Designing an antibody Fv against a DUF4160 protein

The target is a DUF4160 domain-containing protein from Betaproteobacteria.

Target sequence: MGTLFRFGVWRIMIYTLDHPPAHVHVVGPNGRAKIALNCQNGRPLPIAAFGMDAVLLTKLVDAVAERQDSLCEAWRQLHGST

Starting Fv, with each chain numbered sequentially: VH: QVQLQQSGADLVRPGASVKLSCTASGFTYTSGSIHWVKQRPEQGLEWIGRIRLKSGETKYAPKFQDKATLTADTSSNTAYLQLSSLTSEDTAVYYCGRGTEFRSWGQGTTLTVSS VL: DIVMTQSQKLMSTSVGDRVSITCKASQIIDGIVAWYQQKPGQSPKPLIYLVSIRVTGVPDRFTGSGSGTDFTLTINNVQSDDLADYFCLQNYGDTNTFGAGTKLELK

Folding the sequences together gives this model.
Amino acid sequence: MGTLFRFGVWRIMIYTLDHPPAHVHVVGPNGRAKIALNCQNGRPLPIAAFGMDAVLLTKLVDAVAERQDSLCEAWRQLHGST
Amino acid sequence: QVQLQQSGADLVRPGASVKLSCTASGFTYTSGSIHWVKQRPEQGLEWIGRIRLKSGETKYAPKFQDKATLTADTSSNTAYLQLSSLTSEDTAVYYCGRGTEFRSWGQGTTLTVSS
Amino acid sequence: DIVMTQSQKLMSTSVGDRVSITCKASQIIDGIVAWYQQKPGQSPKPLIYLVSIRVTGVPDRFTGSGSGTDFTLTINNVQSDDLADYFCLQNYGDTNTFGAGTKLELK
Repeated sequence: MGTLFRFGVWRIMIYTLDHPPAHVHVVGPNGRAKIALNCQNGRPLPIAAFGMDAVLLTKLVDAVAERQDSLCEAWRQLHGST
Repeated sequence: QVQLQQSGADLVRPGASVKLSCTASGFTYTSGSIHWVKQRPEQGLEWIGRIRLKSGETKYAPKFQDKATLTADTSSNTAYLQLSSLTSEDTAVYYCGRGTEFRSWGQGTTLTVSS
Repeated sequence: DIVMTQSQKLMSTSVGDRVSITCKASQIIDGIVAWYQQKPGQSPKPLIYLVSIRVTGVPDRFTGSGSGTDFTLTINNVQSDDLADYFCLQNYGDTNTFGAGTKLELK
């Protein structure tokens, strides 16, 4: 379990004990989200979100989207499949 | 796979302007950006700026705000770097790159500014 | 703007050695550092993203590490094919900046 990068106070993480399909956890002091990675093509999709409004969630999804290829590589290195 | 094809080498006079192109193929998601980088001999890489292809939104490094203009043609999936008021300091290889992580790089365009 | 400083402009090494190339950021940039290799006449080649995530196909003798302001590219068991220029990149904010580069050569 480790932080791959930060967006403000939010940590974008991939857990070592987790299962496909590929996703990231977004963790902050007052909320969290889970965002599915679309490693074959397309925009990542929020699965769950707490403690944030739609504008913030969209910014977090955009930050994930900009780095999705690297996040998918990290997921494959930890879990073997996406 | 995204492939980036840049325009050919150019030789121009001081004071002129030039427009370099970068055409992306194999782009697979909708929010692509093209970044531009300058490299002079014996020098590192200097980030010039980026343009988001769909929106046309640009961001420039401060050093290049008065030198460079980034534009895009979404119908041809092509980004352009225009350099104005050329001097010998603009002689360099110019690269385009895909996305903020530079996942793909163009082959480079050599610009020579000579009287 | 965030400045990335590669204090070593030139490093001499021998085949089989372990080499560490450093990059220091002017502010904390947690998790958003990449490394590139460039050989003469070629475009830069990506090696590592997000500090430590190796690009598929890059040999595992290339490793990335670091946090905060201090980041390192380590090459174990240096091969002659590894002789090149190496650049760090930050893309933490809305701008990108590269380090000035470190040239790796044989003794």

All structures and binding outcomes here are computed predictions, not measurements.

The prediction flags heavy Arg52Ile as probably indistinguishable from the starting design, which remains the incumbent, or best design so far. The arginine, in CDR-H2, forms a salt bridge with target Glu66, while isoleucine makes no steady contact. The bridge seems dispensable, perhaps because pairing two charges barely repays the cost of stripping water from them.

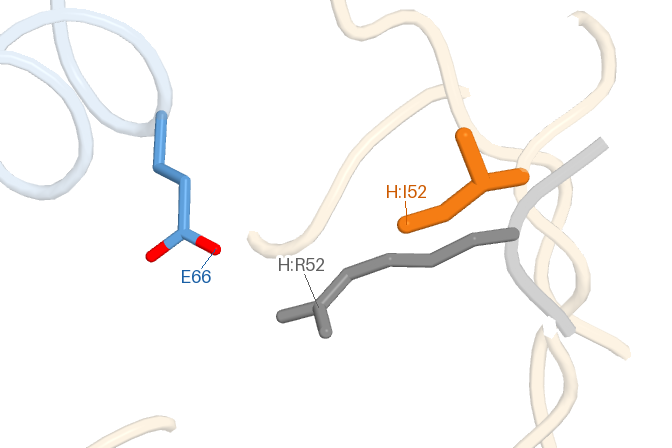
Heavy Arg52Ile beside target Glu66, with the old side chain in gray, the new one in orange and target residues in blue. Throughout, dashed lines are the polar contacts of just the one model drawn; the description keeps to bonds found in a majority of the models.

Here light Ile53Thr keeps predicted binding steady, and the incumbent stays. Both side chains at this CDR-L2 position pack against target Glu73 and Ala74, and light Leu50 now also reaches target Leu71. Threonine shares isoleucine's branched shape, which may be all this partly polar surface needs.

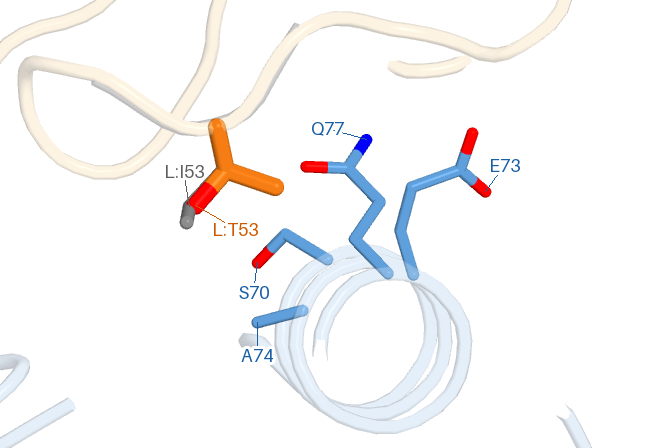
Light Ile53Thr with target Ser70, Glu73, Ala74 and Gln77.

Modeling suggests that, with heavy Tyr29Phe, the binder retains its affinity, so the mutation is not carried forward. This CDR-H1 tyrosine only grazes target Asn41 and Gly42, and phenylalanine has no lasting contact. The lost hydroxyl apparently contributes little.

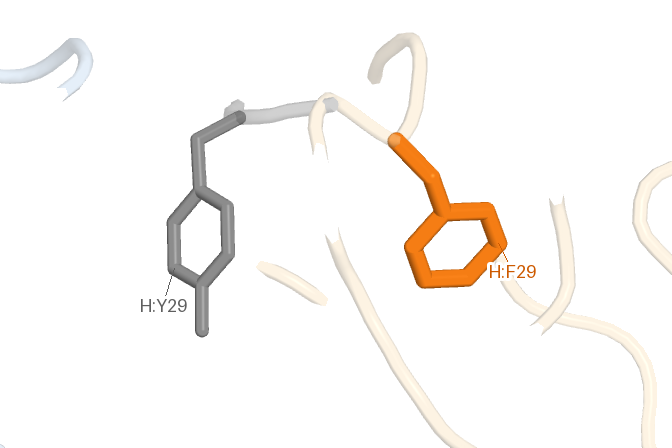
Heavy Tyr29Phe, with the old binder laid onto the new pose and no target residue near enough to draw.

Light Ile32Phe is flagged as probably a looser binder than the incumbent and is dropped. In CDR-L1, isoleucine packs against target Phe5, whereas phenylalanine touches Phe5, Arg6 and Arg67. Touching more need not mean fitting better: the large, rigid ring may crowd a space suited to an aliphatic side chain.

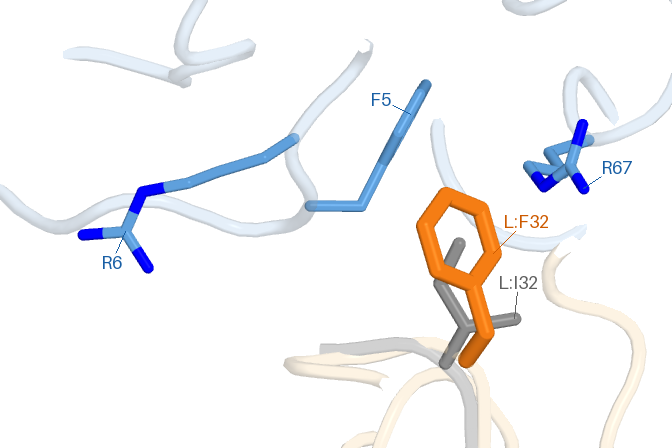
Light Ile32Phe with target Phe5, Arg6 and Arg67.

Here heavy Tyr29Trp leaves predicted binding about where it is, and is not kept. Even this larger ring finds no steady partner where tyrosine brushed the target's loop. Elsewhere light Ile32 picks up packing against target Arg67, with no evident benefit.

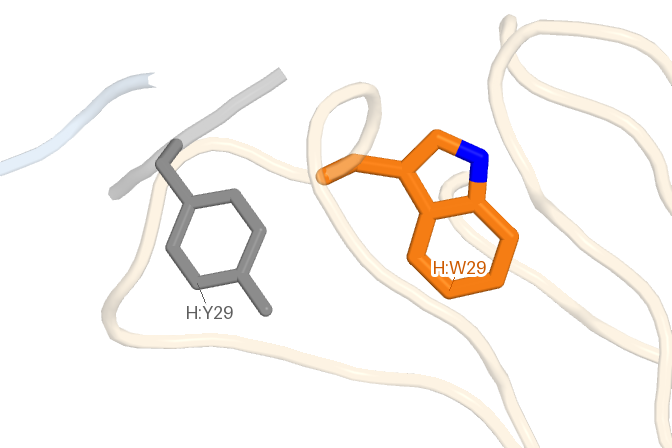
Heavy Tyr29Trp, with the old binder laid onto the new pose and no target residue within drawing range.

Upon light Leu50Tyr, modeling suggests that affinity holds, and the incumbent stands. Leucine, in CDR-L2, rests on target Phe5 and Ser70. Tyrosine keeps both, adds Leu4 and Leu71, and hydrogen bonds to Ser70. Heavy Ser33 and His35 gain hydrogen bonds to target Glu66, and heavy Ser31 meets target Arg43. However, heavy Arg52, heavy Arg103 and light Asp30 lose salt bridges to target Glu66, Asp69 and Arg6, respectively, so gains and losses may cancel.

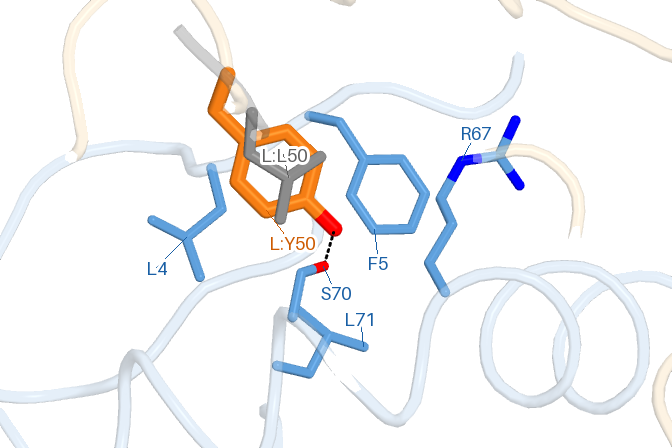
Light Leu50Tyr with target Leu4, Phe5, Arg67, Ser70 and Leu71.

The prediction flags heavy Tyr29Met as probably no different from the incumbent, and it is set aside. Flexible methionine finds no stable contact either, which suggests that this position lies outside the working interface. Heavy Arg103 loses its salt bridge to target Asp69 at no apparent cost.

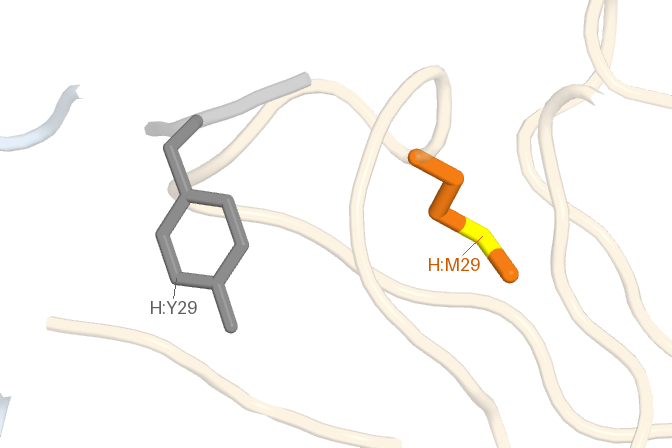
Heavy Tyr29Met, with the old binder laid onto the new pose and no target residue close enough to show.

Here light Arg54Gln holds computed binding level, so arginine stays. This CDR-L2 residue hydrogen bonds to target Gln77 through its backbone, and glutamine does the same. A main-chain bond can survive a change of side chain, which probably explains the tolerance.

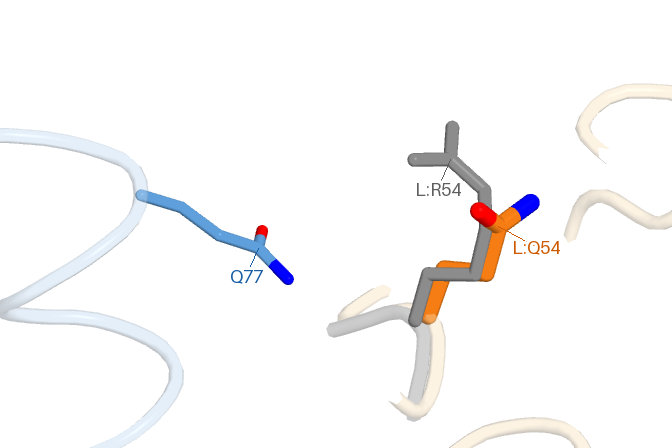
Light Arg54Gln beside target Gln77.

Modeling suggests that, with light Gly31Pro, the binder loses affinity, and the design is rejected. Glycine, in CDR-L1, lightly touches target Leu4 and Phe5, while proline makes no steady contact. Heavy Phe27 gains packing on target Asn41 and light Asn91 gains a hydrogen bond to target Arg67, but the bridge from heavy Arg103 to target Asp69 goes. Proline restricts the backbone and lacks an amide hydrogen, so it may keep the loop from settling against the target's strand.

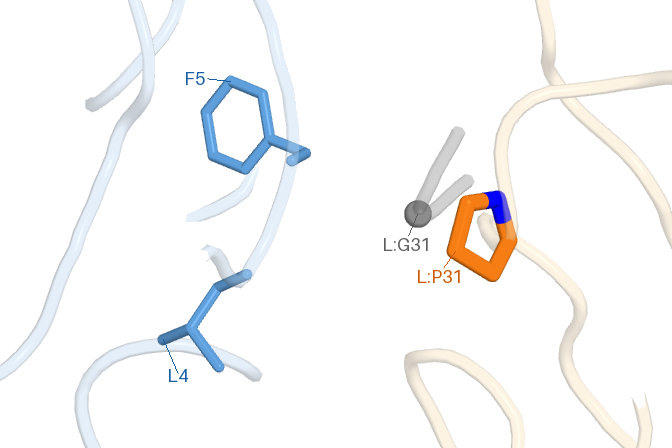
Light Gly31Pro with target Leu4 and Phe5.

Light Leu50Glu is flagged as probably far looser than the incumbent and is discarded. The model cannot place this binder with confidence, so there are no new contacts to read. Leucine and tyrosine both cover target Phe5 and Ser70. Glutamate would plausibly bury a charge there, beside a helix that already carries acidic Asp69 and Glu73.

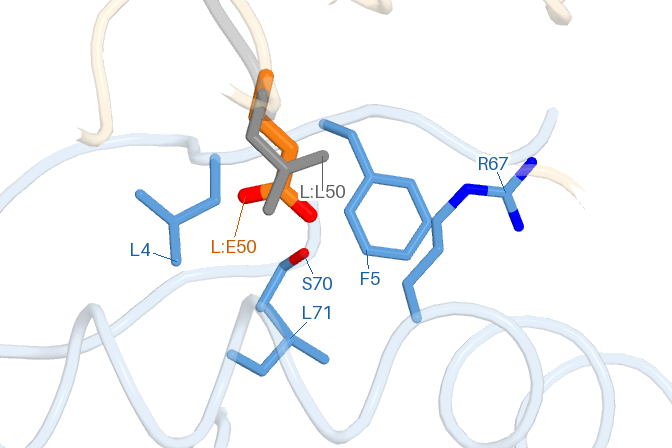
Light Leu50Glu laid onto the earlier design's pose, with target Leu4, Phe5, Arg67, Ser70 and Leu71.

Here heavy Arg98Asp keeps predicted binding steady, and the starting design is still the incumbent. The CDR-H3 arginine forms a salt bridge with target Asp69, and aspartate has no steady contact. Since even charge reversal is tolerated, this bridge probably adds little.

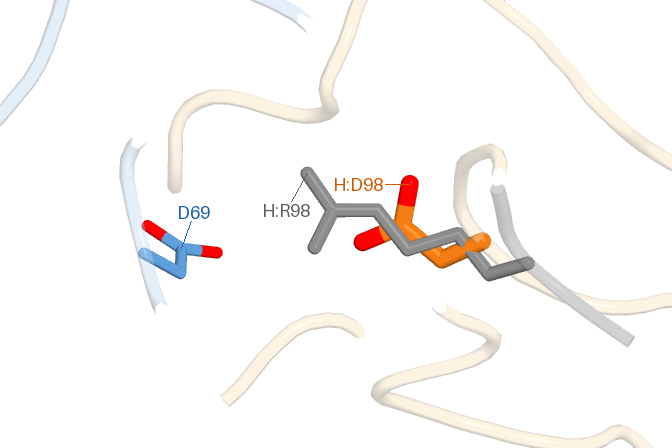
Heavy Arg98Asp beside target Asp69.

Modeling suggests that, upon light Gly31Lys, the binder gains affinity, and this design becomes the incumbent. Lysine only skims target Leu4, where glycine skimmed Leu4 and Phe5. Heavy Glu101 gains hydrogen bonds to the backbone of target Asp69 and Ser70, though it comes close to Asp69's like charge, and light Asp30 loses its packing and salt bridge with target Arg6. Lysine's own contacts do not explain the gain, which may come from a shift in how the binder sits.

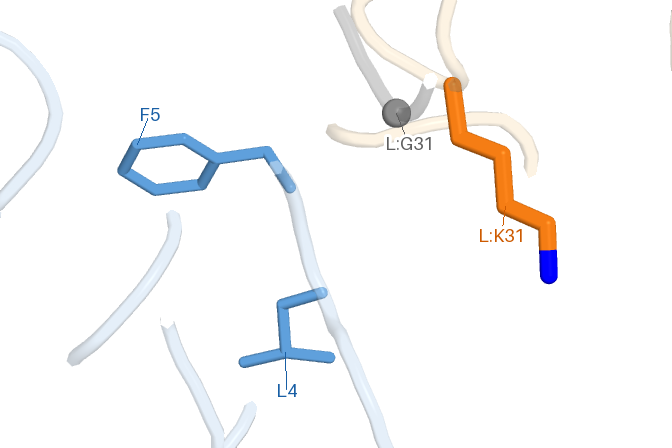
Light Gly31Lys with target Leu4 and Phe5.

Added to that design, heavy Glu101Asp is flagged as probably tighter than the incumbent and replaces it. Both CDR-H3 acids pack on target Arg67 and Ser70 and hydrogen bond to the Ser70 side chain and the backbone of Asp69 and Ser70, despite the nearby negative charge. Aspartate also packs on Asp69, a contact that light Tyr49 gives up. Target Glu66 gains hydrogen bonds from heavy Ser33 and His35, plus a backbone-to-backbone bond with heavy Thr100. The shorter side chain may draw the heavy chain closer while preserving its anchor.

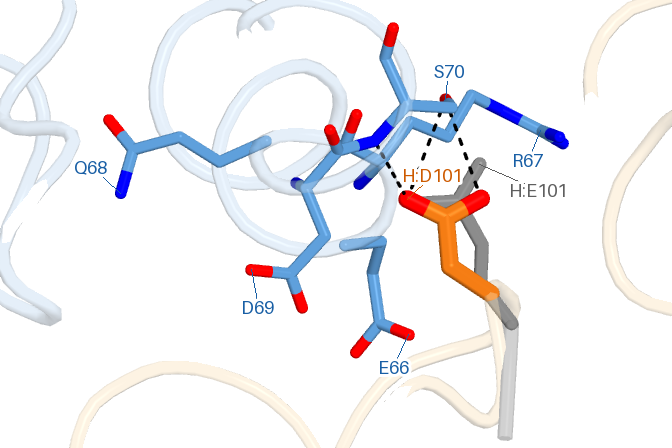
Heavy Glu101Asp with target Glu66, Arg67, Gln68, Asp69 and Ser70.

Here light Arg54Lys leaves expected binding much the same and is not adopted. In the current pose, arginine and lysine alike only brush target Glu73 and Gln77. Heavy Arg98 gains a salt bridge to target Asp69, while light Gly93 loses a backbone hydrogen bond to target Arg67. As with glutamine, the side chain seems to matter little.

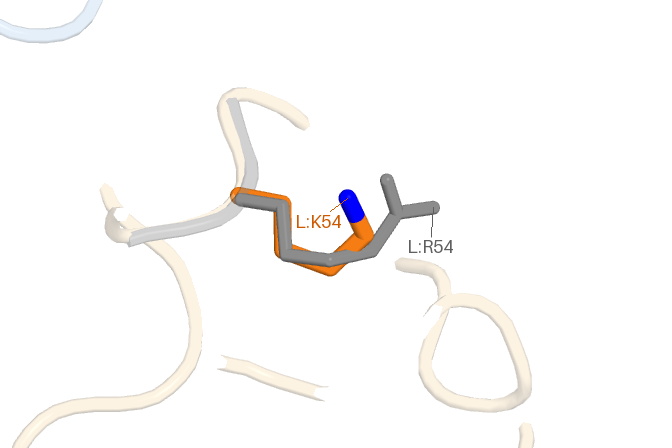
Light Arg54Lys, with no target residue near enough to draw.

Modeling suggests that, with light Ile32Leu, the binder gains affinity, making this the new incumbent. Both isomers pack on target Phe5 and Arg67, so the visible change is in their neighbors. Light Asp30 now packs on Phe5, and light Lys31 packs on target Leu4 and forms a backbone-to-backbone hydrogen bond with it. Leucine branches farther from the main chain than isoleucine and is smaller than phenylalanine, which may let CDR-L1 lie snugly along the strand.

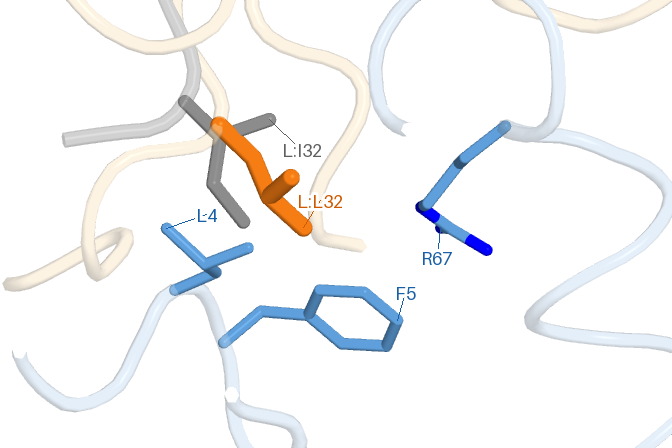
Light Ile32Leu with target Leu4, Phe5 and Arg67.

The prediction flags light Asp30Leu as probably much looser than the incumbent, so it is dropped. In this pose the CDR-L1 aspartate packs on target Phe5, hydrogen bonds to the Arg6 backbone and forms a salt bridge with the Arg6 side chain. Leucine packs on both residues but can make neither polar interaction, and the backbone bond between light Lys31 and target Leu4 also disappears. The carboxylate appears to pin the loop in place.

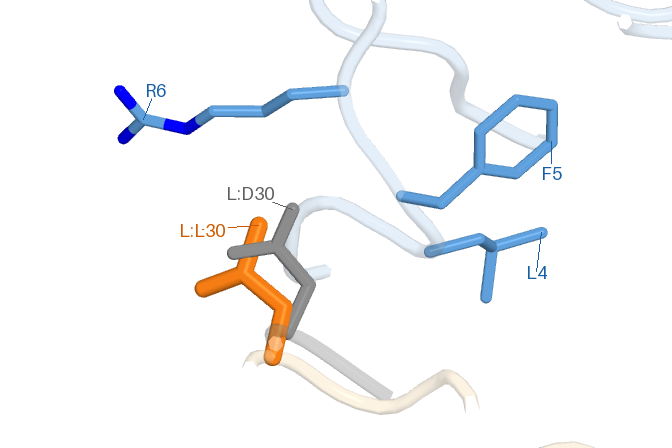
Light Asp30Leu with target Leu4, Phe5 and Arg6.

Here light Thr56Val keeps computed binding steady, and threonine is retained. This CDR-L2 residue hydrogen bonds to target Glu73 through both its backbone and its hydroxyl. Valine has a similar shape and keeps the backbone bond, so the hydroxyl seems expendable.

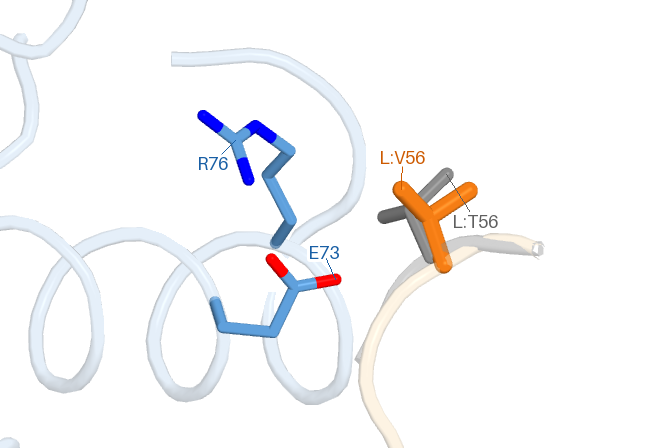
Light Thr56Val with target Glu73 and Arg76.

Modeling suggests that, upon light Asp30Trp, the binder loses affinity, and the incumbent stands. Tryptophan packs on target Thr3 and Arg6 but gives up the Phe5 contact and the polar bonds to Arg6. As with leucine, nonpolar packing seems unable to replace the carboxylate.

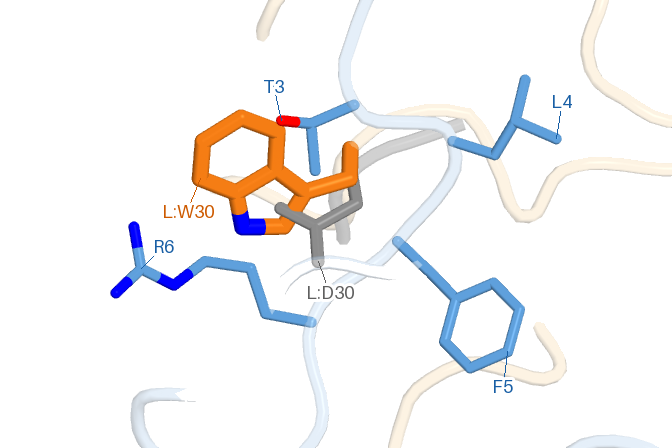
Light Asp30Trp with target Thr3, Leu4, Phe5 and Arg6.

The best design overall is light Gly31Lys + light Ile32Leu + heavy Glu101Asp. It is predicted to bind far better than the start, with a confidently modeled interface.

Final sequence: VH: QVQLQQSGADLVRPGASVKLSCTASGFTYTSGSIHWVKQRPEQGLEWIGRIRLKSGETKYAPKFQDKATLTADTSSNTAYLQLSSLTSEDTAVYYCGRGTDFRSWGQGTTLTVSS VL: DIVMTQSQKLMSTSVGDRVSITCKASQIIDKLVAWYQQKPGQSPKPLIYLVSIRVTGVPDRFTGSGSGTDFTLTINNVQSDDLADYFCLQNYGDTNTFGAGTKLELK

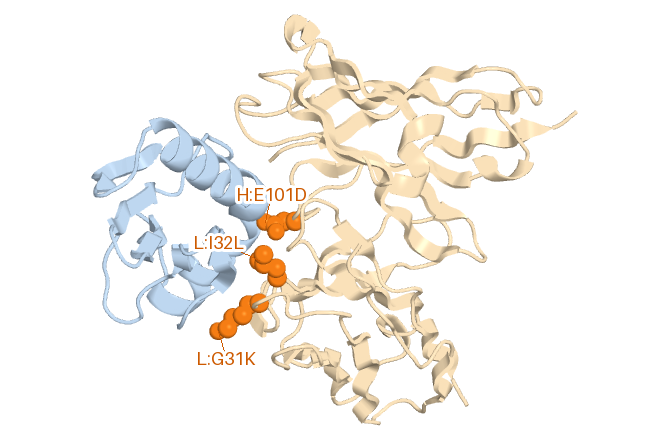
The final complex, with the target in pale blue, the binder in pale orange and the side chains that differ from the start as orange spheres.

The predictions favor a binder that grips both the target's Leu4 to Arg6 strand and the helical surface from Glu66 to Gln77. Along the strand, they favor aspartate at light 30 facing target Arg6, lysine at light 31 with its backbone bonded to target Leu4, and leucine at light 32 against target Phe5 and Arg67. Earlier poses lose the Arg6 salt bridge without a net penalty, so the need for aspartate is shown only in the final loop arrangement.

On the helical surface, they favor a short acid at heavy 101, hydrogen bonded to target Asp69 and Ser70, and an uncharged, hydrophobic or aromatic residue at light 50. Heavy Ser33, His35 and Thr100 surround target Glu66, and heavy Arg103 pairs with target Glu73, although no mutation tests these residues. Heavy 29, 52 and 98 and light 53, 54 and 56 tolerate the replacements tried without predicted gain. The choices the predictions disfavor are leucine or tryptophan at light 30, proline at light 31, phenylalanine at light 32 and glutamate at light 50.